# Antibody interactions with a DUF3253 domain-containing protein

The target was a DUF3253 domain-containing protein from Dikarya, possibly a single domain of it.

Target sequence: MSFLEKKILAMTEAREYPKTICPSEVARALTEDELHSLDCSDWRAAMDPIRREAWSLKERSLLDITQKGEVVAAHDLDEIHGPVRLRRIPEGSGSQQDP

Starting antibody Fv, each chain numbered sequentially: VH: DVQLQESGPSLVKPSQTLSLTCSVTGDSLDSVIQSWIRKFPGNRLEYMGYVRLLGKTGYNPSLKSRISITRDTSKNQYYLDLNSVTTEDTATYYCANGGLRYWGQGTLVTVSA VL: DIVLTQSPATLSVTPGNSVSLSCRASQSVKQDLHWYQQKSHESPRLLIKYTKLLLSGIPSRFSGSGSGTDFTLSINSVETEDFGMYFCQQASSNPLTFGGGTKLEIK

Predicted complex (target, then binder):
Amino acid sequence: MSFLEKKILAMTEAREYPKTICPSEVARALTEDELHSLDCSDWRAAMDPIRREAWSLKERSLLDITQKGEVVAAHDLDEIHGPVRLRRIPEGSGSQQDP
Amino acid sequence: DVQLQESGPSLVKPSQTLSLTCSVTGDSLDSVIQSWIRKFPGNRLEYMGYVRLLGKTGYNPSLKSRISITRDTSKNQYYLDLNSVTTEDTATYYCANGGLRYWGQGTLVTVSA
Amino acid sequence: DIVLTQSPATLSVTPGNSVSLSCRASQSVKQDLHWYQQKSHESPRLLIKYTKLLLSGIPSRFSGSGSGTDFTLSINSVETEDFGMYFCQQASSNPLTFGGGTKLEIK
């Protein structure tokens, strides 16, 4: 698992369902060393790699991608237009921290 | 693809602890949520509980404090401990991940004196 | 707990015919309703998540519909490989709960 996959998963996992994160939150959280390893000059350049990695994670059932509050039905990343949000899988969304 | 396999005893005596292991292999080794589910005689499914990527656990209230789900990420293994079992805990036990997308083959555990 | 009631309990069908399986929730689960297939001696297989989103690799003859409390799994032109148990599962409220199942069998 790449460092980008790990960062995306850690950040989405930390955001309680049904809340979401924007891919730009991941991009802005990248260190300068992480940006350089992606051949990115700034966080904006990392948006496309993050979008592709988020799609891969969604296809592996590790997170959901939403638009306007609904899980996207697209079969291909290229079919998705406009802003997306990343959401952790809803299983365990209620409070059961100390059953 | 991901493969899960349950292992442990097939027979446990009442009042003992049922202990099962889930071994995970394949592409999704760092699952964000690992779950245990059981199927009773008569086809009733019960969600037992989970452990998430950052270590948070949650358990079905019906199991109260009898249940513990733990993991060893270095071995890609997840563990179920169910204390003080009775014959009503006789079931086929499954582990699952990926929001219940990937399931193990299941292991039948019989609780009998 | 949210109770999911599936009907009918058993559905006998000749291959080639179409069927609909019902799942009714005791309170609204919005769109957070998933469908599973379980054949004899196999583990459950996720077919549809979020009411109608078909998983990759599941035949297009399967479809899902509904919202709130009333949900349907439809199988257009049943094939012999489709016989087995079908379960609905809600992900709206903890604990996650499953329906009692519908057995699809050959007529």

All structures and outcomes reported here came from computation, and no affinity was measured.

## The tyrosines of CDR-L2 and CDR-H2

The first mutant carried histidine in place of L:Tyr50 (L: and H: mark the antibody's light and heavy chains; unprefixed residues are the target's). This CDR-L2 tyrosine hydrogen-bonded to Asp64 and Arg87 and packed against Asp64, Val71 and Pro90. Binding after the edit was predicted to be weaker than in the starting design. Histidine retained only the Val71 contact, probably because its shorter side chain could not reach the tyrosine's polar partners.

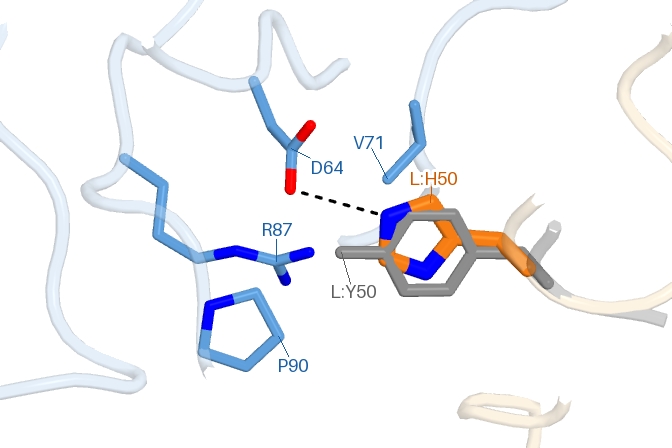
Histidine in place of L:Tyr50 near Asp64, Val71, Arg87 and Pro90, with the old side chain gray, the new one orange and target residues blue. These views use one predicted model apiece and draw its polar contacts as dashes; the text follows the consensus of the predictions, so the two can differ.

The next mutant had phenylalanine in place of H:Tyr50, a CDR-H2 residue that lay against Gly92 and hydrogen-bonded to its backbone. Incorporating the edit was predicted to leave affinity about the same, and it was not kept. The pose shifted, and phenylalanine made no stable contact with the target. The hydrogen bond therefore seemed dispensable in this design.

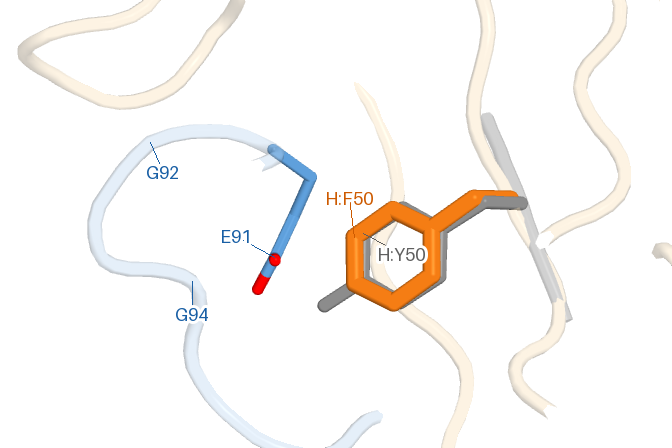
Phenylalanine in place of H:Tyr50, shown with Glu91, Gly92 and Gly94.

Phenylalanine in place of L:Tyr50 was then examined, removing the hydroxyl from the side chain that bonded to Asp64 and Arg87. Predicted binding was diminished by it. The ring touched only Val71, and a new contact between H:Val32 and Glu13 did not compensate. Since the two residues differ only by the hydroxyl, its hydrogen bonds probably contributed directly and also held the ring against Pro90.

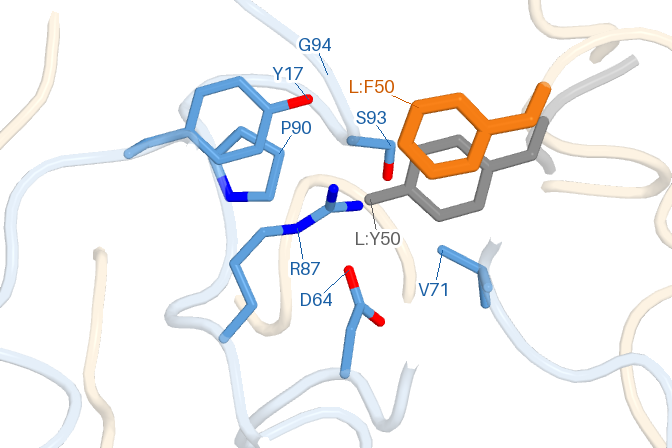
Phenylalanine in place of L:Tyr50, with target residues including Asp64, Val71, Arg87 and Pro90.

Another mutant placed valine in place of L:Tyr50, exchanging the ring that covered Val71 and Pro90 for a small branched group. Binding after this edit was computed to be weaker. Valine had no lasting target contact, presumably lacking both the length and the polar tip needed here. The starting design remained the best design so far.

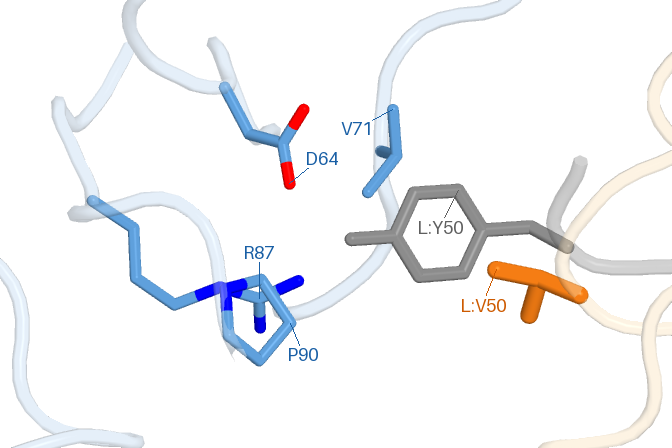
Valine in place of L:Tyr50, shown with Asp64, Val71, Arg87 and Pro90.

## The heavy-chain loops

In CDR-H3, one mutant carried lysine in place of H:Leu100, which packed against Glu91. Incorporating lysine was not expected to alter affinity appreciably, and leucine was retained. Lysine formed a salt bridge with Glu91, but the pose moved and H:Arg101 lost its hydrogen bond to Ser61. The gain may have been offset by that loss and by the cost of removing water from charged groups.

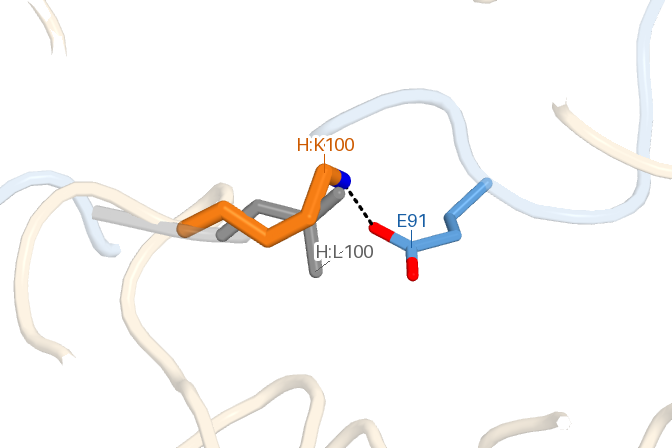
Lysine in place of H:Leu100, shown with Glu91.

Two CDR-H2 edits were examined together: lysine in place of H:Leu53 and arginine in place of H:Leu54. Both leucines rested on a target helix, the former on Leu9 and Glu13 and the latter on Glu13 and Ala14. Predicted binding was greatly diminished, and the pair was discarded. The complex could not be modelled with confidence, so no new contacts could be assigned. Despite the acidic Glu13, this surface may have needed nonpolar cover, although the effects of the two edits could not be separated.

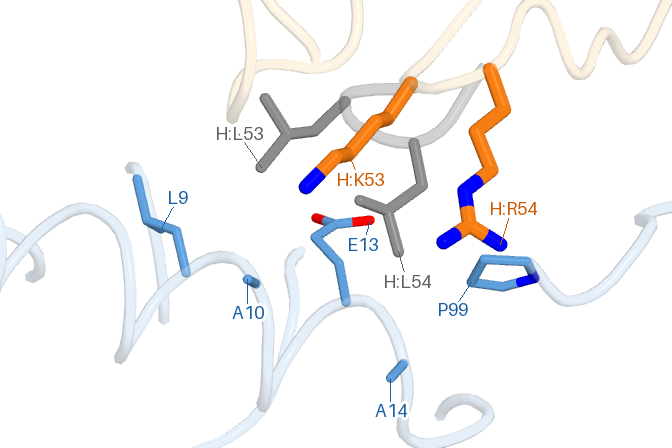
Lysine in place of H:Leu53 and arginine in place of H:Leu54, with target residues including Leu9, Ala10, Glu13 and Ala14.

The following mutant had tryptophan in place of H:Thr57, a CDR-H2 residue with no consistent target contact. Predicted binding after the edit was essentially unchanged, and it was not adopted. Tryptophan only grazed Ser95 and Gln96, which suggested that added bulk at this edge found little to pack against.

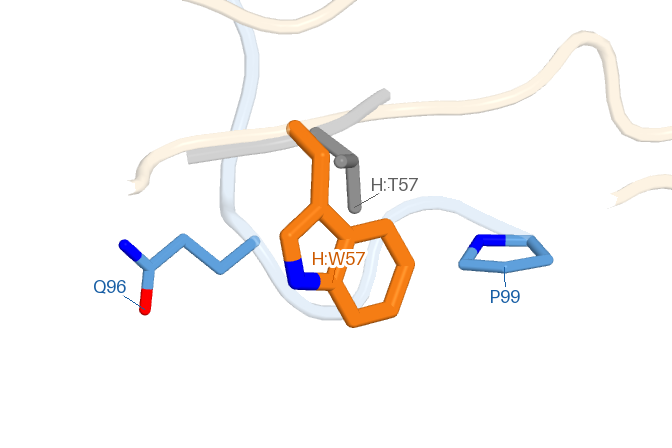
Tryptophan in place of H:Thr57, shown with Gln96 and Pro99.

## Around Glu91, Glu59 and Val71

In CDR-L1, a mutant carried leucine in place of L:Asp32, which made only glancing contact with Tyr17. Incorporating leucine was predicted to boost affinity, and this mutant became the best design so far. Leucine itself merely brushed Tyr17 and Pro90, but hydrogen bonds appeared from L:His34 to Glu91 and from L:Ser56 to Glu59. The benefit may have been indirect: removing a negative charge could have made it easier for the acidic Glu91 to settle against the light chain.

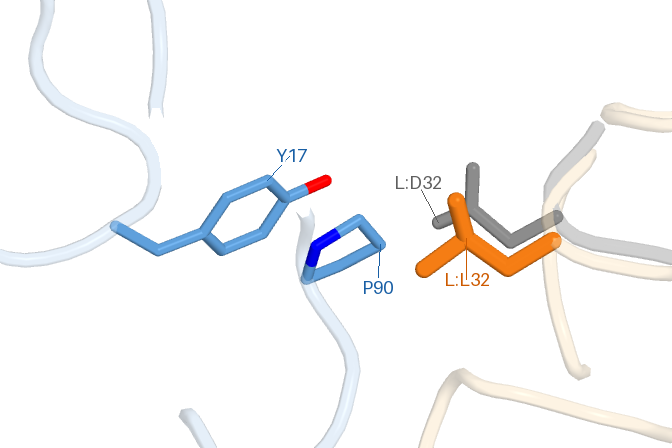
Leucine in place of L:Asp32, shown with Tyr17 and Pro90.

On that background, aspartate in place of H:Arg101 was examined. This CDR-H3 arginine hydrogen-bonded to the Glu59 backbone and to Ser61, against which it also packed. Modelled binding was diminished by the edit, which was dropped. Aspartate scarcely reached Ser61, and the bond between L:Ser56 and Glu59 disappeared. A short acidic side chain cannot donate a hydrogen bond to a backbone carbonyl, and it was probably also unwelcome near Glu59.

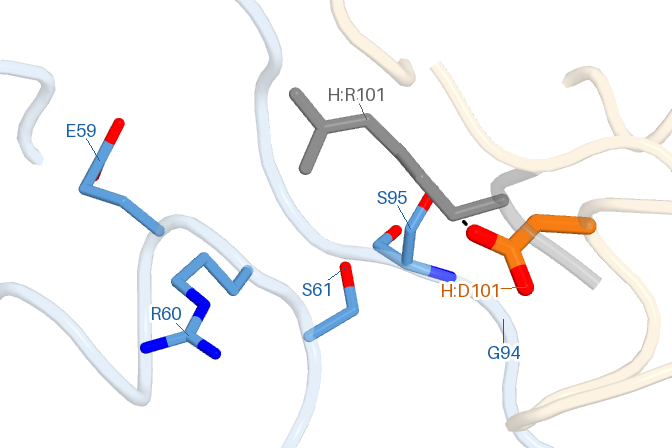
Aspartate in place of H:Arg101, with target residues including Glu59, Arg60 and Ser61.

The next mutant combined isoleucine in place of L:Leu53 with leucine in place of L:Ala91. The former position, in CDR-L2, packed on Val71 and Ala73, and the latter, in CDR-L3, on Glu91. Binding after these edits was predicted to be stronger, and both entered the best design so far. Each new residue kept its predecessor's partners. Glu91, however, exchanged its hydrogen bond with L:His34 for bonds with H:Ser35 and H:Tyr47, while H:Val32 gained contact with Glu13. A closer fit around Glu91 was one plausible explanation, but neither edit was tested alone.

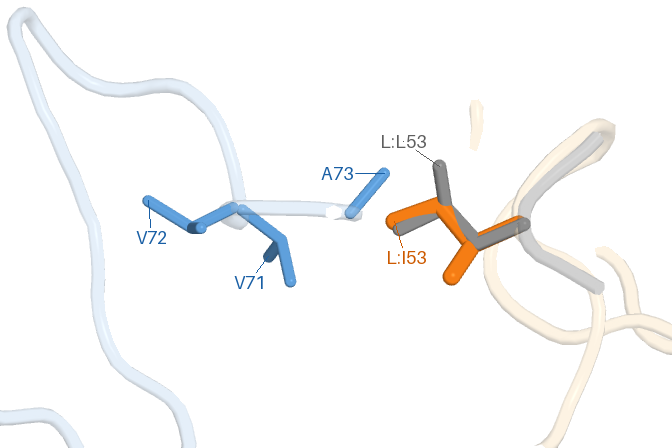
Isoleucine in place of L:Leu53, shown with Val71, Val72 and Ala73.

## The Glu13 helix and the Asp64 strand

A further mutant had arginine in place of H:Leu53, the residue lying on Leu9 and Glu13. Incorporating arginine was predicted to reduce affinity relative to the best design so far, so leucine stayed. Arginine touched Ala10 and Glu13 without forming a salt bridge. The Leu9 contact was lost, and neighbouring H:Leu54 came away from Glu13 and Ala14. As with the earlier mutant bearing lysine here, a long charged side chain appeared to be a poor substitute for hydrophobic packing on this helix.

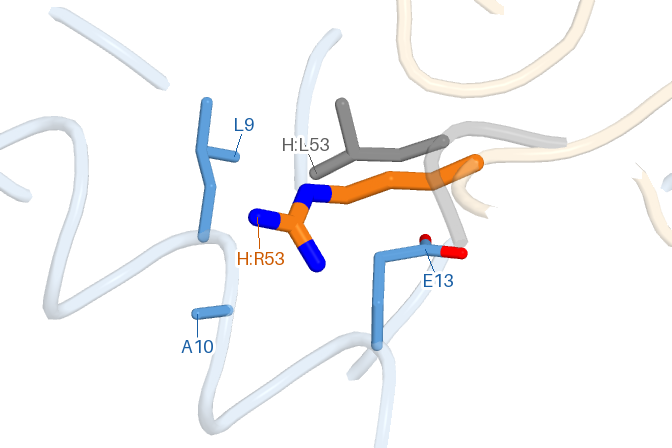
Arginine in place of H:Leu53, shown with Leu9, Ala10 and Glu13.

Tryptophan in place of L:Tyr50 was examined next. In the best design so far, the tyrosine hydrogen-bonded to Asp64 and packed on Asp64, Val71 and Pro90. Predicted binding was sharply diminished, and tyrosine was retained. Tryptophan preserved the packing but not the hydrogen bond. H:Val32 also lost contact with Glu13, and the L:Leu54 backbone lost a hydrogen bond to His75. Every replacement at this position had forfeited the bond to Asp64, pointing to the hydroxyl as the key feature; the larger ring may additionally have disturbed the fit elsewhere.

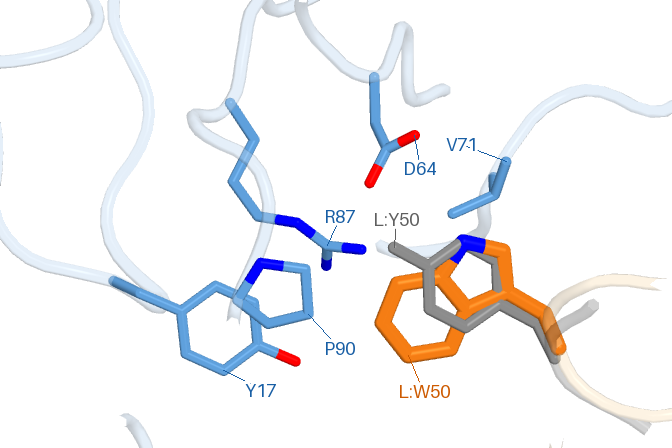
Tryptophan in place of L:Tyr50, shown with Tyr17, Asp64, Val71, Arg87 and Pro90.

## The C-terminal loop and its surroundings

In CDR-L3, one mutant carried phenylalanine in place of L:Asn94, which hydrogen-bonded to the backbones of Gly92 and Gly94 and packed against these residues and Gln96. Binding after the edit was computed to be stronger, making this the best design so far. Phenylalanine lay against Gly92 and Ser95, and its backbone hydrogen-bonded to that of Ser93. H:Tyr50 moved from Gly92 to pack on Glu91 and Ser95, forming a hydrogen bond with the latter, while the H:Ser35 bond and H:Tyr47 packing with Glu91 were lost. The flat ring probably offered this flexible, glycine-rich loop a better surface on which to settle.

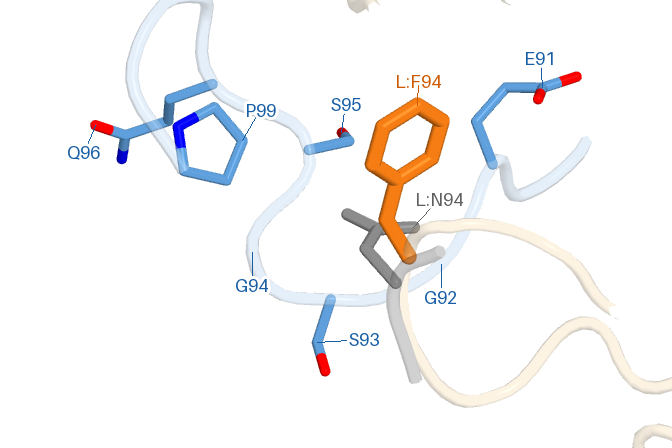
Phenylalanine in place of L:Asn94, with the target loop from Glu91 to Gln96.

Another mutant paired arginine in place of H:Ser35 with tyrosine in place of H:Leu54. The CDR-H1 serine no longer made a persistent target contact, whereas the leucine covered Glu13 and Ala14. Incorporating both was predicted to reduce affinity greatly, and neither was kept. Arginine formed a salt bridge with Glu91, and H:Tyr47 regained its packing there, but the new tyrosine touched only Ala10. The bond from H:Arg101 to Ser61 and the packing of L:Phe94 on Gly92 also vanished. Crowding around Glu91, poorer cover of the helix or both could have been responsible.

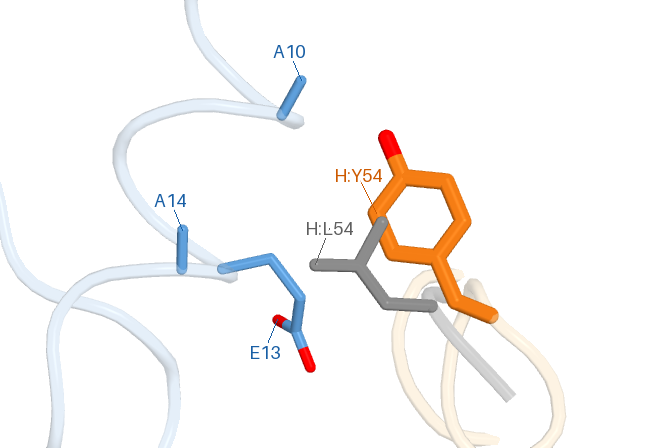
Tyrosine in place of H:Leu54, shown with Ala10, Glu13 and Ala14.

Asparagine in place of L:Ser93 was also examined, at a CDR-L3 position that lightly touched the target's Gly92 and Ser93. Predicted binding was largely unaffected by it, and serine was retained. Asparagine made the same marginal contacts, suggesting that this side chain contributed little.

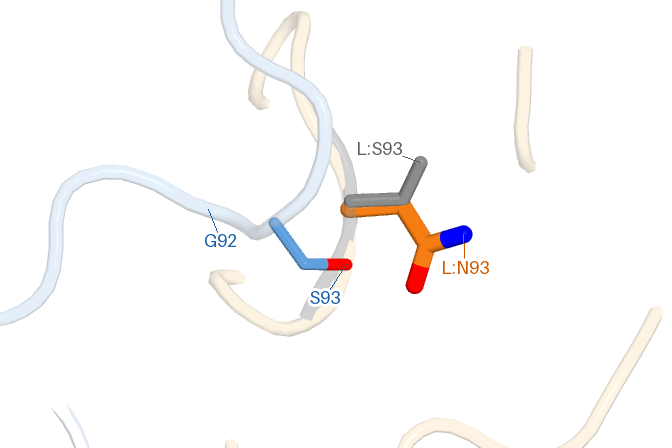
Asparagine in place of L:Ser93, shown with the target's Gly92 and Ser93.

## What the target required of a binder

The best design overall carried leucine in place of L:Asp32, isoleucine in place of L:Leu53, leucine in place of L:Ala91 and phenylalanine in place of L:Asn94. Its interface was modelled with confidence, and its predicted binding was far stronger than that of the starting design.

Final sequence: VH: DVQLQESGPSLVKPSQTLSLTCSVTGDSLDSVIQSWIRKFPGNRLEYMGYVRLLGKTGYNPSLKSRISITRDTSKNQYYLDLNSVTTEDTATYYCANGGLRYWGQGTLVTVSA VL: DIVLTQSPATLSVTPGNSVSLSCRASQSVKQLLHWYQQKSHESPRLLIKYTKILLSGIPSRFSGSGSGTDFTLSINSVETEDFGMYFCQQLSSFPLTFGGGTKLEIK

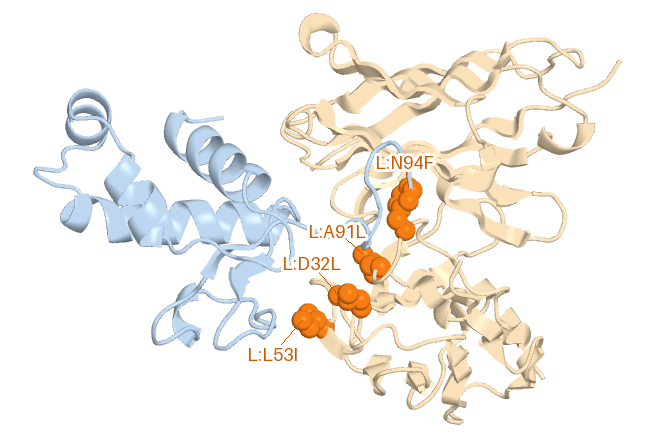
The final complex, with the target pale blue, the antibody pale orange and side chains differing from the start shown as orange spheres.

The predictions favored tyrosine at L:50, with its hydroxyl bonded to Asp64 and its ring on Val71 and Pro90, supported by an aliphatic residue at L:53 over Val71 and Ala73. On the helix bearing Leu9, Glu13 and Ala14, they favored leucine at H:53 and probably at H:54, although the latter was never varied alone. They also favored arginine at H:101, reaching Glu59 and Ser61, an aromatic ring at L:94 against the Gly92 to Ser95 loop, and leucine over aspartate at L:32. Salt bridges from H:Arg52 to Glu13 and from L:Lys49 to Asp64 were present in the final model but were not tested.

The changes to avoid, according to the predictions, were loss of the L:Tyr50 hydroxyl, positive charge at H:53 and an acidic residue at H:101. Neither mutant that added a salt bridge to Glu91 improved predicted binding, and the edits at the peripheral positions H:57 and L:93 made little difference. Overall, the models favored well-fitted nonpolar surfaces with the hydrogen bonds to Asp64, Glu59 and Ser61 left intact.